# Editing a nanobody against methylmalonyl-CoA epimerase

The target was methylmalonyl-CoA epimerase/lactoylglutathione lyase.

Target sequence: MEIDHVAIAVRDVEAAAKDYGRALGIEKIEYETVEGEGVRLAILRLGDARIELMQPTGDASPIAKFLEKRGEGLHHIALRTKDIDGEVSRMEGCGINFLGGIRGGSEGTRVTFIHPRSLHGVLAELCTTPSS

Starting nanobody, numbered sequentially along the chain: QVQLQESGGGLEQPGGSLRLSCATSGVGSFVLAMGWYRQAPGKQRELVATFIIGKSAKYADFVEGRFTISRDNAKNTVYLQMNGLRPEDTAVYYCHANLFNIMDLDEGDYWGQGTQVTVSS

This is the structural model for those sequences.
Amino acid sequence: MEIDHVAIAVRDVEAAAKDYGRALGIEKIEYETVEGEGVRLAILRLGDARIELMQPTGDASPIAKFLEKRGEGLHHIALRTKDIDGEVSRMEGCGINFLGGIRGGSEGTRVTFIHPRSLHGVLAELCTTPSS
Amino acid sequence: QVQLQESGGGLEQPGGSLRLSCATSGVGSFVLAMGWYRQAPGKQRELVATFIIGKSAKYADFVEGRFTISRDNAKNTVYLQMNGLRPEDTAVYYCHANLFNIMDLDEGDYWGQGTQVTVSS
């Protein structure tokens, strides 16, 4: 199991990307707007993992609601696995609570989420590798 | 914004059947529990049937095997099949959902506006 990405909620994605890029020595920053989710992303690649900085596109964005209640900071971590069914089964045996079953994601991925209560307030996503 | 969309209420004869449905919407919302409550005039809202993620469905004692809760995960819809209807089943039926939203990290209880079920005496 490996870290796939870390998602961080920020108020100004361009300013935050500049600071993260400087701190981590990353010059390539990819930007993307996900209009259906109300989020503008800056993506900083770090090996096979990435940092995703998330800015709300407007006041109706759920990320705006997150920022209002919690401030800037960690939103979730995503963990990549080759055997999501096996990992879910093992984790449930350890008393980890999931928000739901495994569901389909983008590009043939499968995803599920660990309730933050099981991880000291951190939302964790389990995902598979995208199909090519 | 989370919305619960109820349908299927109406007027029926004793012994008849109705099927209630409730669809949930909202990007990033996960169902932790979902079910049906009812409220007759002058009474408190009471549980009819519910499920909690990872557990078997629960039913109130007055259901007596006449109602079945089911879900269609592909449509984020829950159903209540009501058979053997009785005049005492007359009430407003409310869809209830306990949802967690992975976008804003909020957990909350949500209610539909209710659908009237009337069983003639």

Every structure and every effect on binding described here came from computation, not experiment.

## Trial 1: F100L

Relative to the starting design, the first incumbent, F100L made the predicted interaction with the target weaker. The binder's F100, in CDR3, had rested against the target's L99 and P116. With leucine there, the complex could not be modelled reliably, so there were no new contacts to read. Leucine is hydrophobic too, but it is smaller and lacks the flat ring that can lie against a proline. The incumbent stayed.

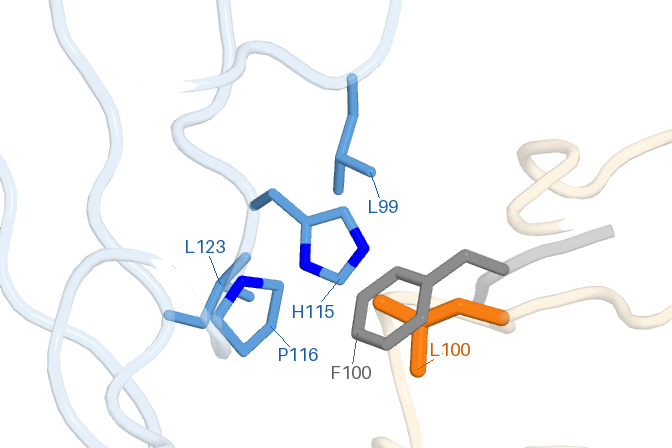
F100L beside the target's L99, H115, P116 and L123, with the old side chain in gray, the new one in orange and target residues in blue. Only one of the repeated predictions is pictured each time, with dashes for its possible hydrogen bonds; only those that persist from model to model count as bonds in the text.

## Trial 2: F100W

The computed interface for F100W was likely worse than the incumbent's, and the edit was dropped. Again no trustworthy pose emerged. Tryptophan kept the aromatic character but brought a larger double ring to the target's L99 and P116. With both a smaller and a larger residue losing, this site seemed sensitive to shape as well as hydrophobicity.

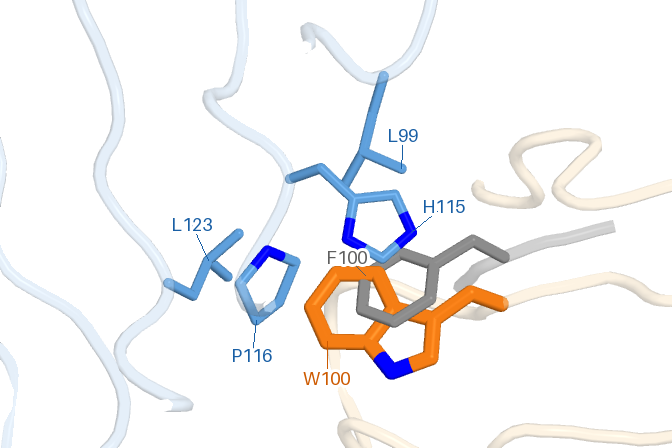
F100W with the target's L99, H115, P116 and L123.

## Trial 3: V31P

As I read the prediction, V31P was a gain for binding, and it became the incumbent. The binder's V31, in CDR1, had only grazed the target's L99, and the proline made no consistent contact at all.

The changes came elsewhere. The binder's F30 picked up the target's G100 and let go of F113, while I53 in CDR2 reached the target's N97 and H115. In CDR3, I102 lost a backbone hydrogen bond to the target's H75, and M103 lost touch with the target's I63. This mixed exchange does not clearly explain the gain. Proline restricts the backbone, so it may have held CDR1 in a more suitable shape.

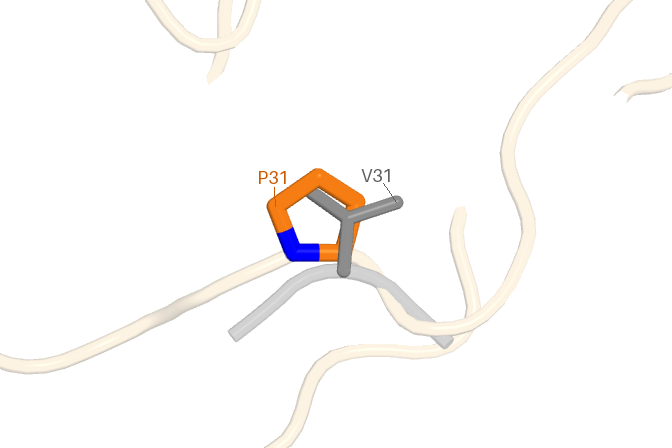
V31P, with the old binder laid onto the new pose and no target residue close enough to draw.

## Trial 4: D104T

D104T strengthened the modelled interaction relative to the incumbent and was carried forward. The CDR3 aspartate had touched only P62 on a target helix, whereas threonine reached both P62 and K65. The binder's M103 also regained the target's I63, although I53 lost the target's H115.

An acid near a lysine might look ideal, but D104 had formed no salt bridge. Threonine's methyl group probably suited the proline ring and the lysine's hydrocarbon stem better than an unpaired charge did.

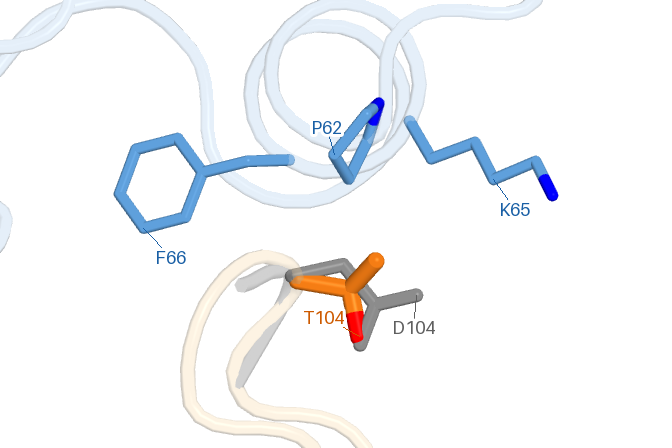
D104T with the target's P62, K65 and F66.

## Trial 5: I102L + T104V + L105I + D106V

The computed interface for I102L + T104V + L105I + D106V was far worse than the incumbent's, and the set was discarded. These CDR3 positions had all been in contact with the target: I102 with F113 and L123, T104 with P62 and K65, and L105 with F66, R70, H75 and L123. The binder's D106 had formed a salt bridge with the target's K69.

The variant had no dependable pose. A run of β-branched residues, which limit backbone freedom, may have distorted the loop, but no single edit could be blamed.

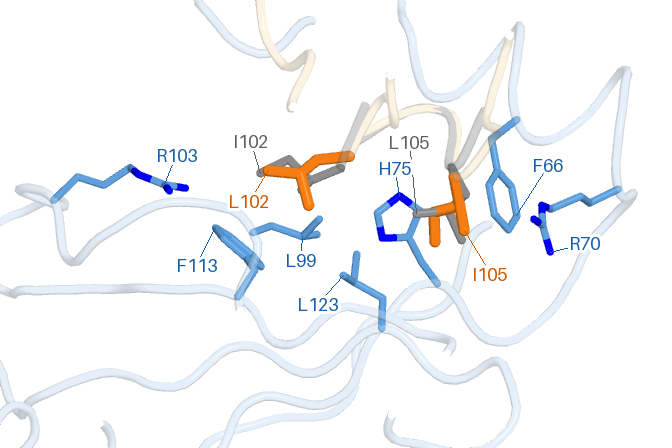
L105I and I102L with the target's F66, R70, H75, L99, R103, F113 and L123.

## Trial 6: F30Q

To my eye, F30Q was a predicted loss for binding. The binder's F30, in CDR1, had lain against the target's L99 and R103, and glutamine kept only L99. An aromatic face can cover both a leucine and an arginine, which a slim, polar side chain apparently could not. Phenylalanine stayed.

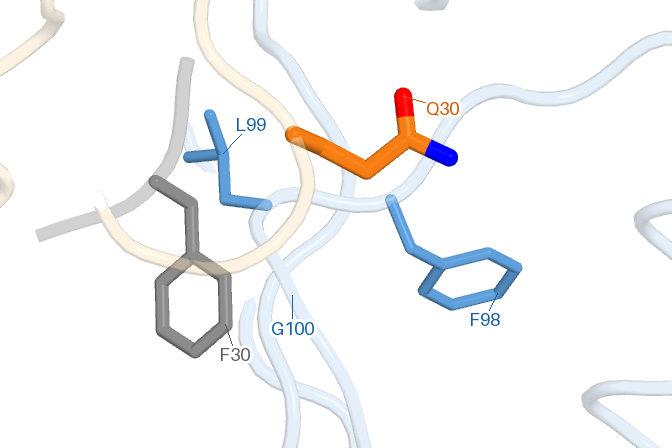
F30Q with the target's F98, L99 and G100, the old binder laid onto the new pose.

## Trial 7: G54L + F100Y

Against the incumbent, G54L + F100Y made the predicted interaction much weaker and was not kept. In CDR2, leucine turned glycine's faint contact with the target's N97 into real packing, but the neighbouring I53 lost its own contact with N97. In CDR3, tyrosine retained the target's L99 and P116 but not H115, which phenylalanine had been touching. The binder's F30 regained the target's F113.

These shifts look modest for so large a drop. CDR2 may have needed glycine's flexibility, or the tyrosine hydroxyl may have fitted poorly, and the trial could not separate the two.

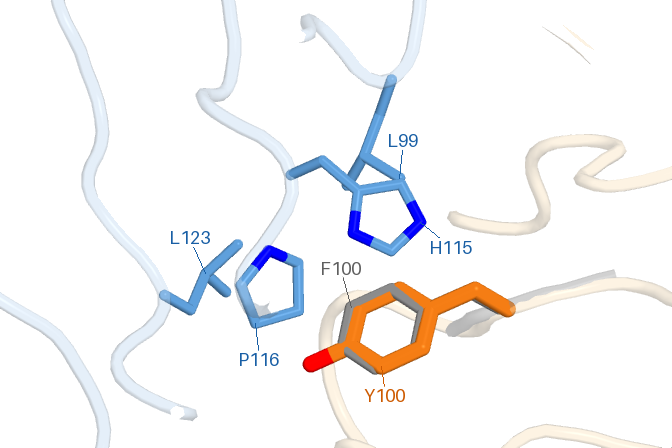
F100Y with the target's L99, H115, P116 and L123.

## Trial 8: F30N + I53P + M103W + L105D

The modelled interface for F30N + I53P + M103W + L105D fell far below the incumbent's, so none of these edits survived. No reliable pose was found, and each edit carried a plausible cost. Asparagine removed the ring facing the target's L99 and R103, and proline constrained CDR2 beside the target's N97. Tryptophan added bulk where methionine had met the target's P62 and I63, while aspartate put a charge where leucine had met the target's F66 and L123.

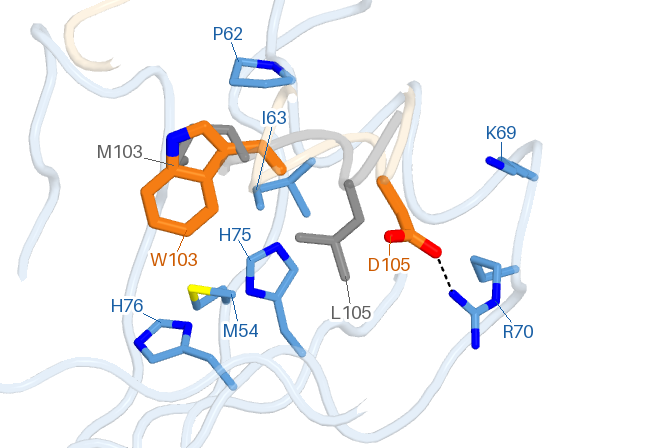
M103W and L105D with the target's M54, P62, I63, K69, R70, H75 and H76.

## Trial 9: F30Y

On my reading, F30Y was a non-event for predicted binding, and the incumbent stood. Tyrosine preserved the packing against the target's L99 and R103 and added a hydrogen bond to R103. That bond brought no clear benefit, perhaps because it merely replaced bonds to water. Taken with F30Q, this suggested that the ring was what mattered at binder position 30.

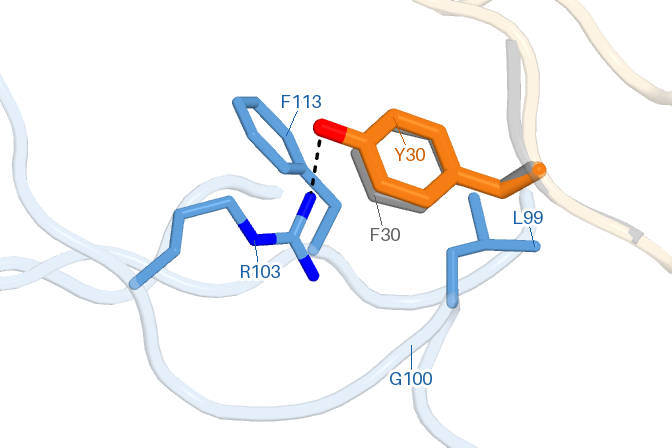
F30Y with the target's L99, G100, R103 and F113.

## Trial 10: D106E

Relative to the incumbent, D106E left the predicted interaction neither stronger nor weaker, and it was not adopted. The longer glutamate still lay against the target's K69 but no longer formed the salt bridge. That particular pairing therefore seemed to contribute little, as is common for salt bridges exposed to solvent.

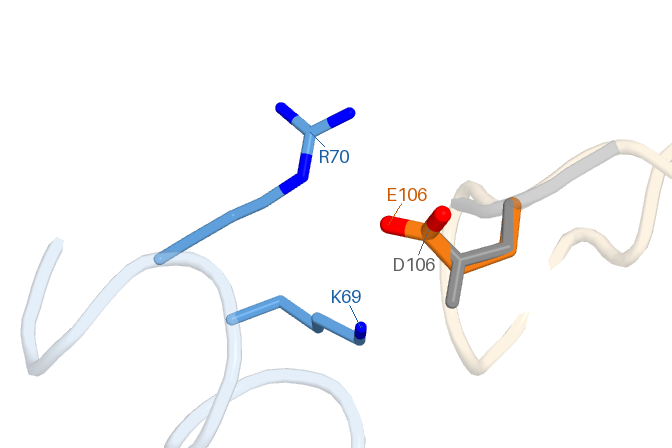
D106E with the target's K69 and R70.

## Trial 11: F100I + I102F

The computed interface for F100I + I102F was much worse than the incumbent's, and the pair was dropped. The binder's F100 had covered the target's L99, H115 and P116, while I102 had met the target's F113 and L123. Swapping them left the loop's composition unchanged, yet no credible pose remained. Losing the ring at position 100 fitted the earlier pattern, although the bulkier residue at 102 may also have contributed.

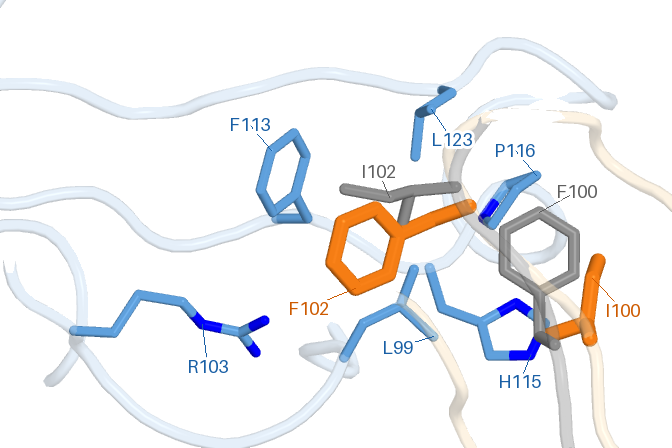
I102F and F100I with the target's L99, R103, F113, H115, P116 and L123.

## Trial 12: L32S + I53L + L105F + D106L

As I see the prediction, L32S + I53L + L105F + D106L made no real difference to binding, so the incumbent remained. In CDR1, serine only brushed the target's L99 and H115, where leucine had sat against H115. The binder's L53 kept the contact with the target's N97.

In CDR3, F105 touched the same target residues as leucine had but lost the backbone hydrogen bond to R70. The binder's L106 traded the salt bridge for packing along the target's K65 and K69. Elsewhere, I102 recovered its backbone bond to the target's H75, and E107 gained a hydrogen bond to the target's H115. Gains and losses may have cancelled.

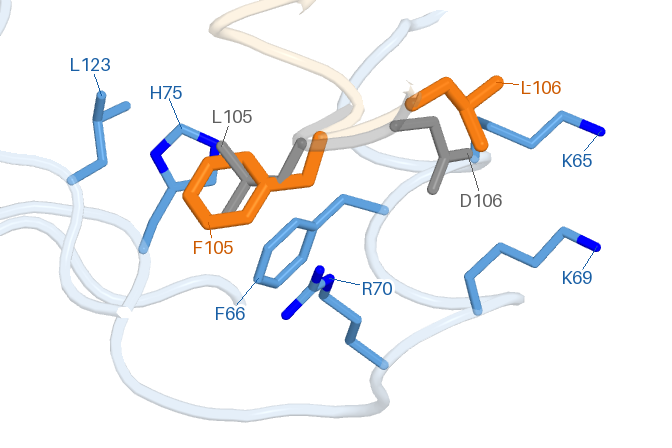
L105F and D106L with the target's K65, F66, K69, R70, H75 and L123.

## Trial 13: L32Y + I53Y

Compared with the incumbent, L32Y + I53Y made the predicted interaction stronger, and both edits were kept. The binder's L32 had touched only the target's H115, while tyrosine spanned N97, H115 and R117. At binder position 53, the contact moved from the target's N97 to its G100.

The binder's P31 now settled against the target's G100 and formed a backbone-to-backbone hydrogen bond with it. The binder's K55 also bonded to the backbone of the target's G95. Tyrosine offers a broad face with a polar tip, which plausibly suited this partly polar surface, but the credit belonged to the pair.

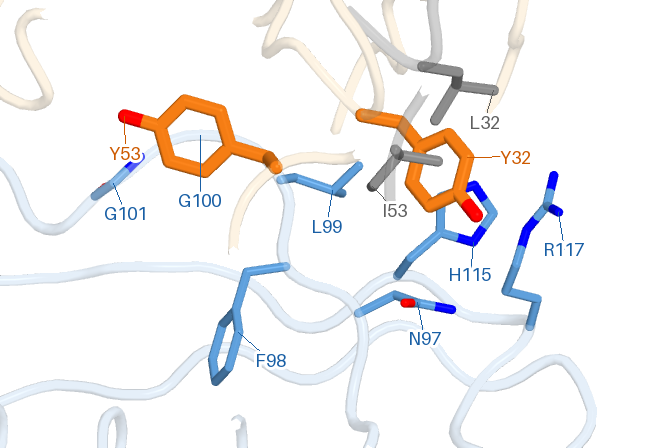
L32Y and I53Y with the target's N97, F98, L99, G100, G101, H115 and R117.

## Trial 14: F30Y + K55E + I102T + L105R

The computed interface for F30Y + K55E + I102T + L105R was likely better than the incumbent's, and all four edits went forward. The binder's Y30 held the target's L99 and R103 but not F113, and T102 held the target's F113 but not L123. In CDR2, E55 hydrogen-bonded to the target's N97, replacing lysine's bond to G95. Nearby, Y53 gained packing and a backbone-to-backbone bond with the target's F98.

The binder's R105 preserved leucine's contacts with the target's F66, H75 and L123 and the backbone bond to R70, though not the packing on R70. It added hydrogen bonds to the backbone of the target's H75 and G121. Arginine's long stem can stand in for leucine while its tip reaches backbone oxygens, which may have offset the like charge of the target's R70 close by. The individual contributions were not resolved here.

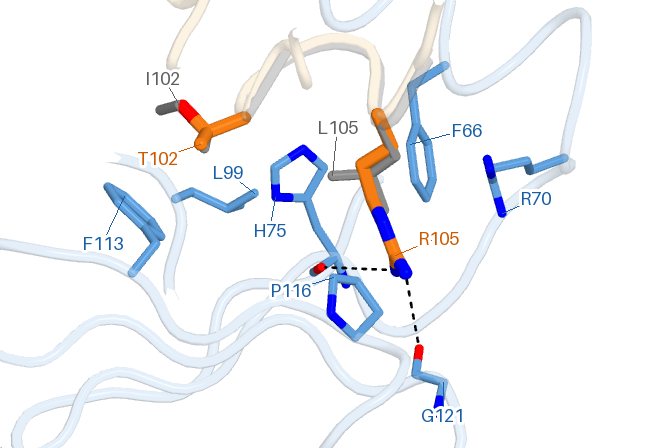
L105R and I102T with the target's F66, R70, H75, L99, F113, P116 and G121.

## Trial 15: T102I

I read T102I as a non-event for predicted binding, and threonine stayed. Isoleucine touched the target's F113 just as threonine had and added a backbone hydrogen bond to the target's H75, while the binder's R105 came to rest on the target's R70. Either β-branched residue seemed to serve. Since F30Y had also been neutral in an earlier background, the previous gain probably owed more to K55E, L105R or both.

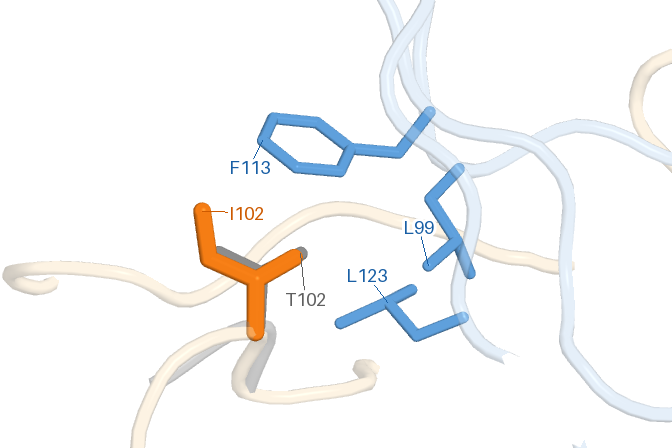
T102I with the target's L99, F113 and L123.

## Trial 16: F100E

Relative to the incumbent, F100E weakened the predicted interaction sharply and was rejected. The binder's F100 had by now been touching the target's L99, H115, P116 and L123, and glutamate kept only L99 and P116. The hydrogen bonds from the binder's E55 to the target's N97 and from its E107 to the target's H115 also vanished, though R105 gained packing on the target's R70. Placing a charge in this largely nonpolar site was probably costly, on top of losing the ring.

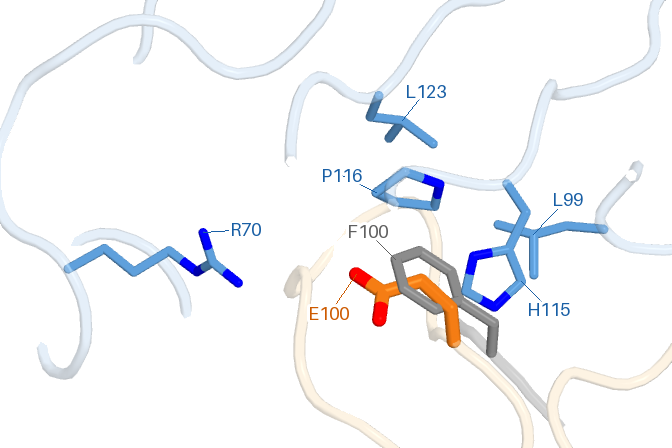
F100E with the target's R70, L99, H115, P116 and L123.

## Trial 17: P31K

The modelled interface for P31K was far worse than the incumbent's, so proline stayed. It had been packing against the target's G100 and sharing a backbone hydrogen bond with it, whereas lysine found no lasting contact.

The effects spread. The binder's Y32 lost the target's N97 and R117, and Y53 lost its backbone bond to the target's F98. New contacts, from Y30 to the target's G100 and F113 and from Y32 to its L99, did not compensate. As in trial 3, proline appeared to matter by positioning its neighbours.

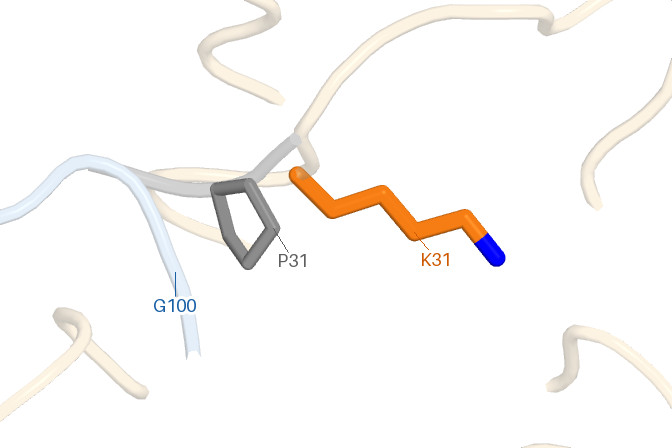
P31K with the target's G100.

## What this target wants

The best design came from trial 14 and carried F30Y + V31P + L32Y + I53Y + K55E + I102T + D104T + L105R. Its predicted binding was far better than that of the starting design, with moderate confidence in the modelled interface.

Final sequence: QVQLQESGGGLEQPGGSLRLSCATSGVGSYPYAMGWYRQAPGKQRELVATFIYGESAKYADFVEGRFTISRDNAKNTVYLQMNGLRPEDTAVYYCHANLFNTMTRDEGDYWGQGTQVTVSS

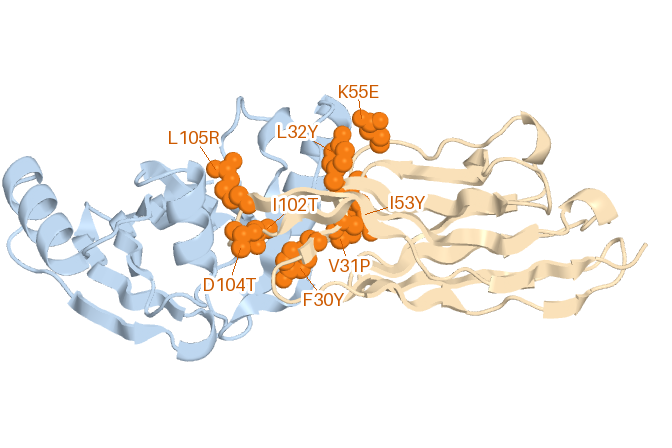
The final complex, with the target in pale blue, the binder in pale orange and the side chains that differ from the start as orange spheres.

The predictions favored, above all, phenylalanine at binder position 100, against the target's L99, H115, P116 and L123. Leucine, tryptophan and glutamate each lost on their own, and tyrosine and isoleucine appeared only in losing combinations.

Along the target's stretch from N97 to R103, they favored an aromatic ring at binder position 30 and proline at 31. Tyrosines at 32 and 53 helped as a pair, with Y32 also reaching the target's H115 and R117. The binder's E55, bonded to the target's N97, arrived as part of a winning set.

In the rest of CDR3, they accepted threonine or isoleucine at 102, against the target's F113, and preferred threonine to aspartate at 104, against its P62 and K65. Position 105 appeared to suit a side chain with enough hydrocarbon to cover the target's F66 and L123, and the best design used arginine, which also reached the target's backbone. The salt bridge from binder position 106 to the target's K69 looked dispensable.

The predictions argued against replacing F100, giving up the ring at 30, or trading P31 for lysine. Several broad rewrites that included the CDR3 contacts also lost heavily, and an extra hydrogen bond was no guarantee of stronger predicted binding.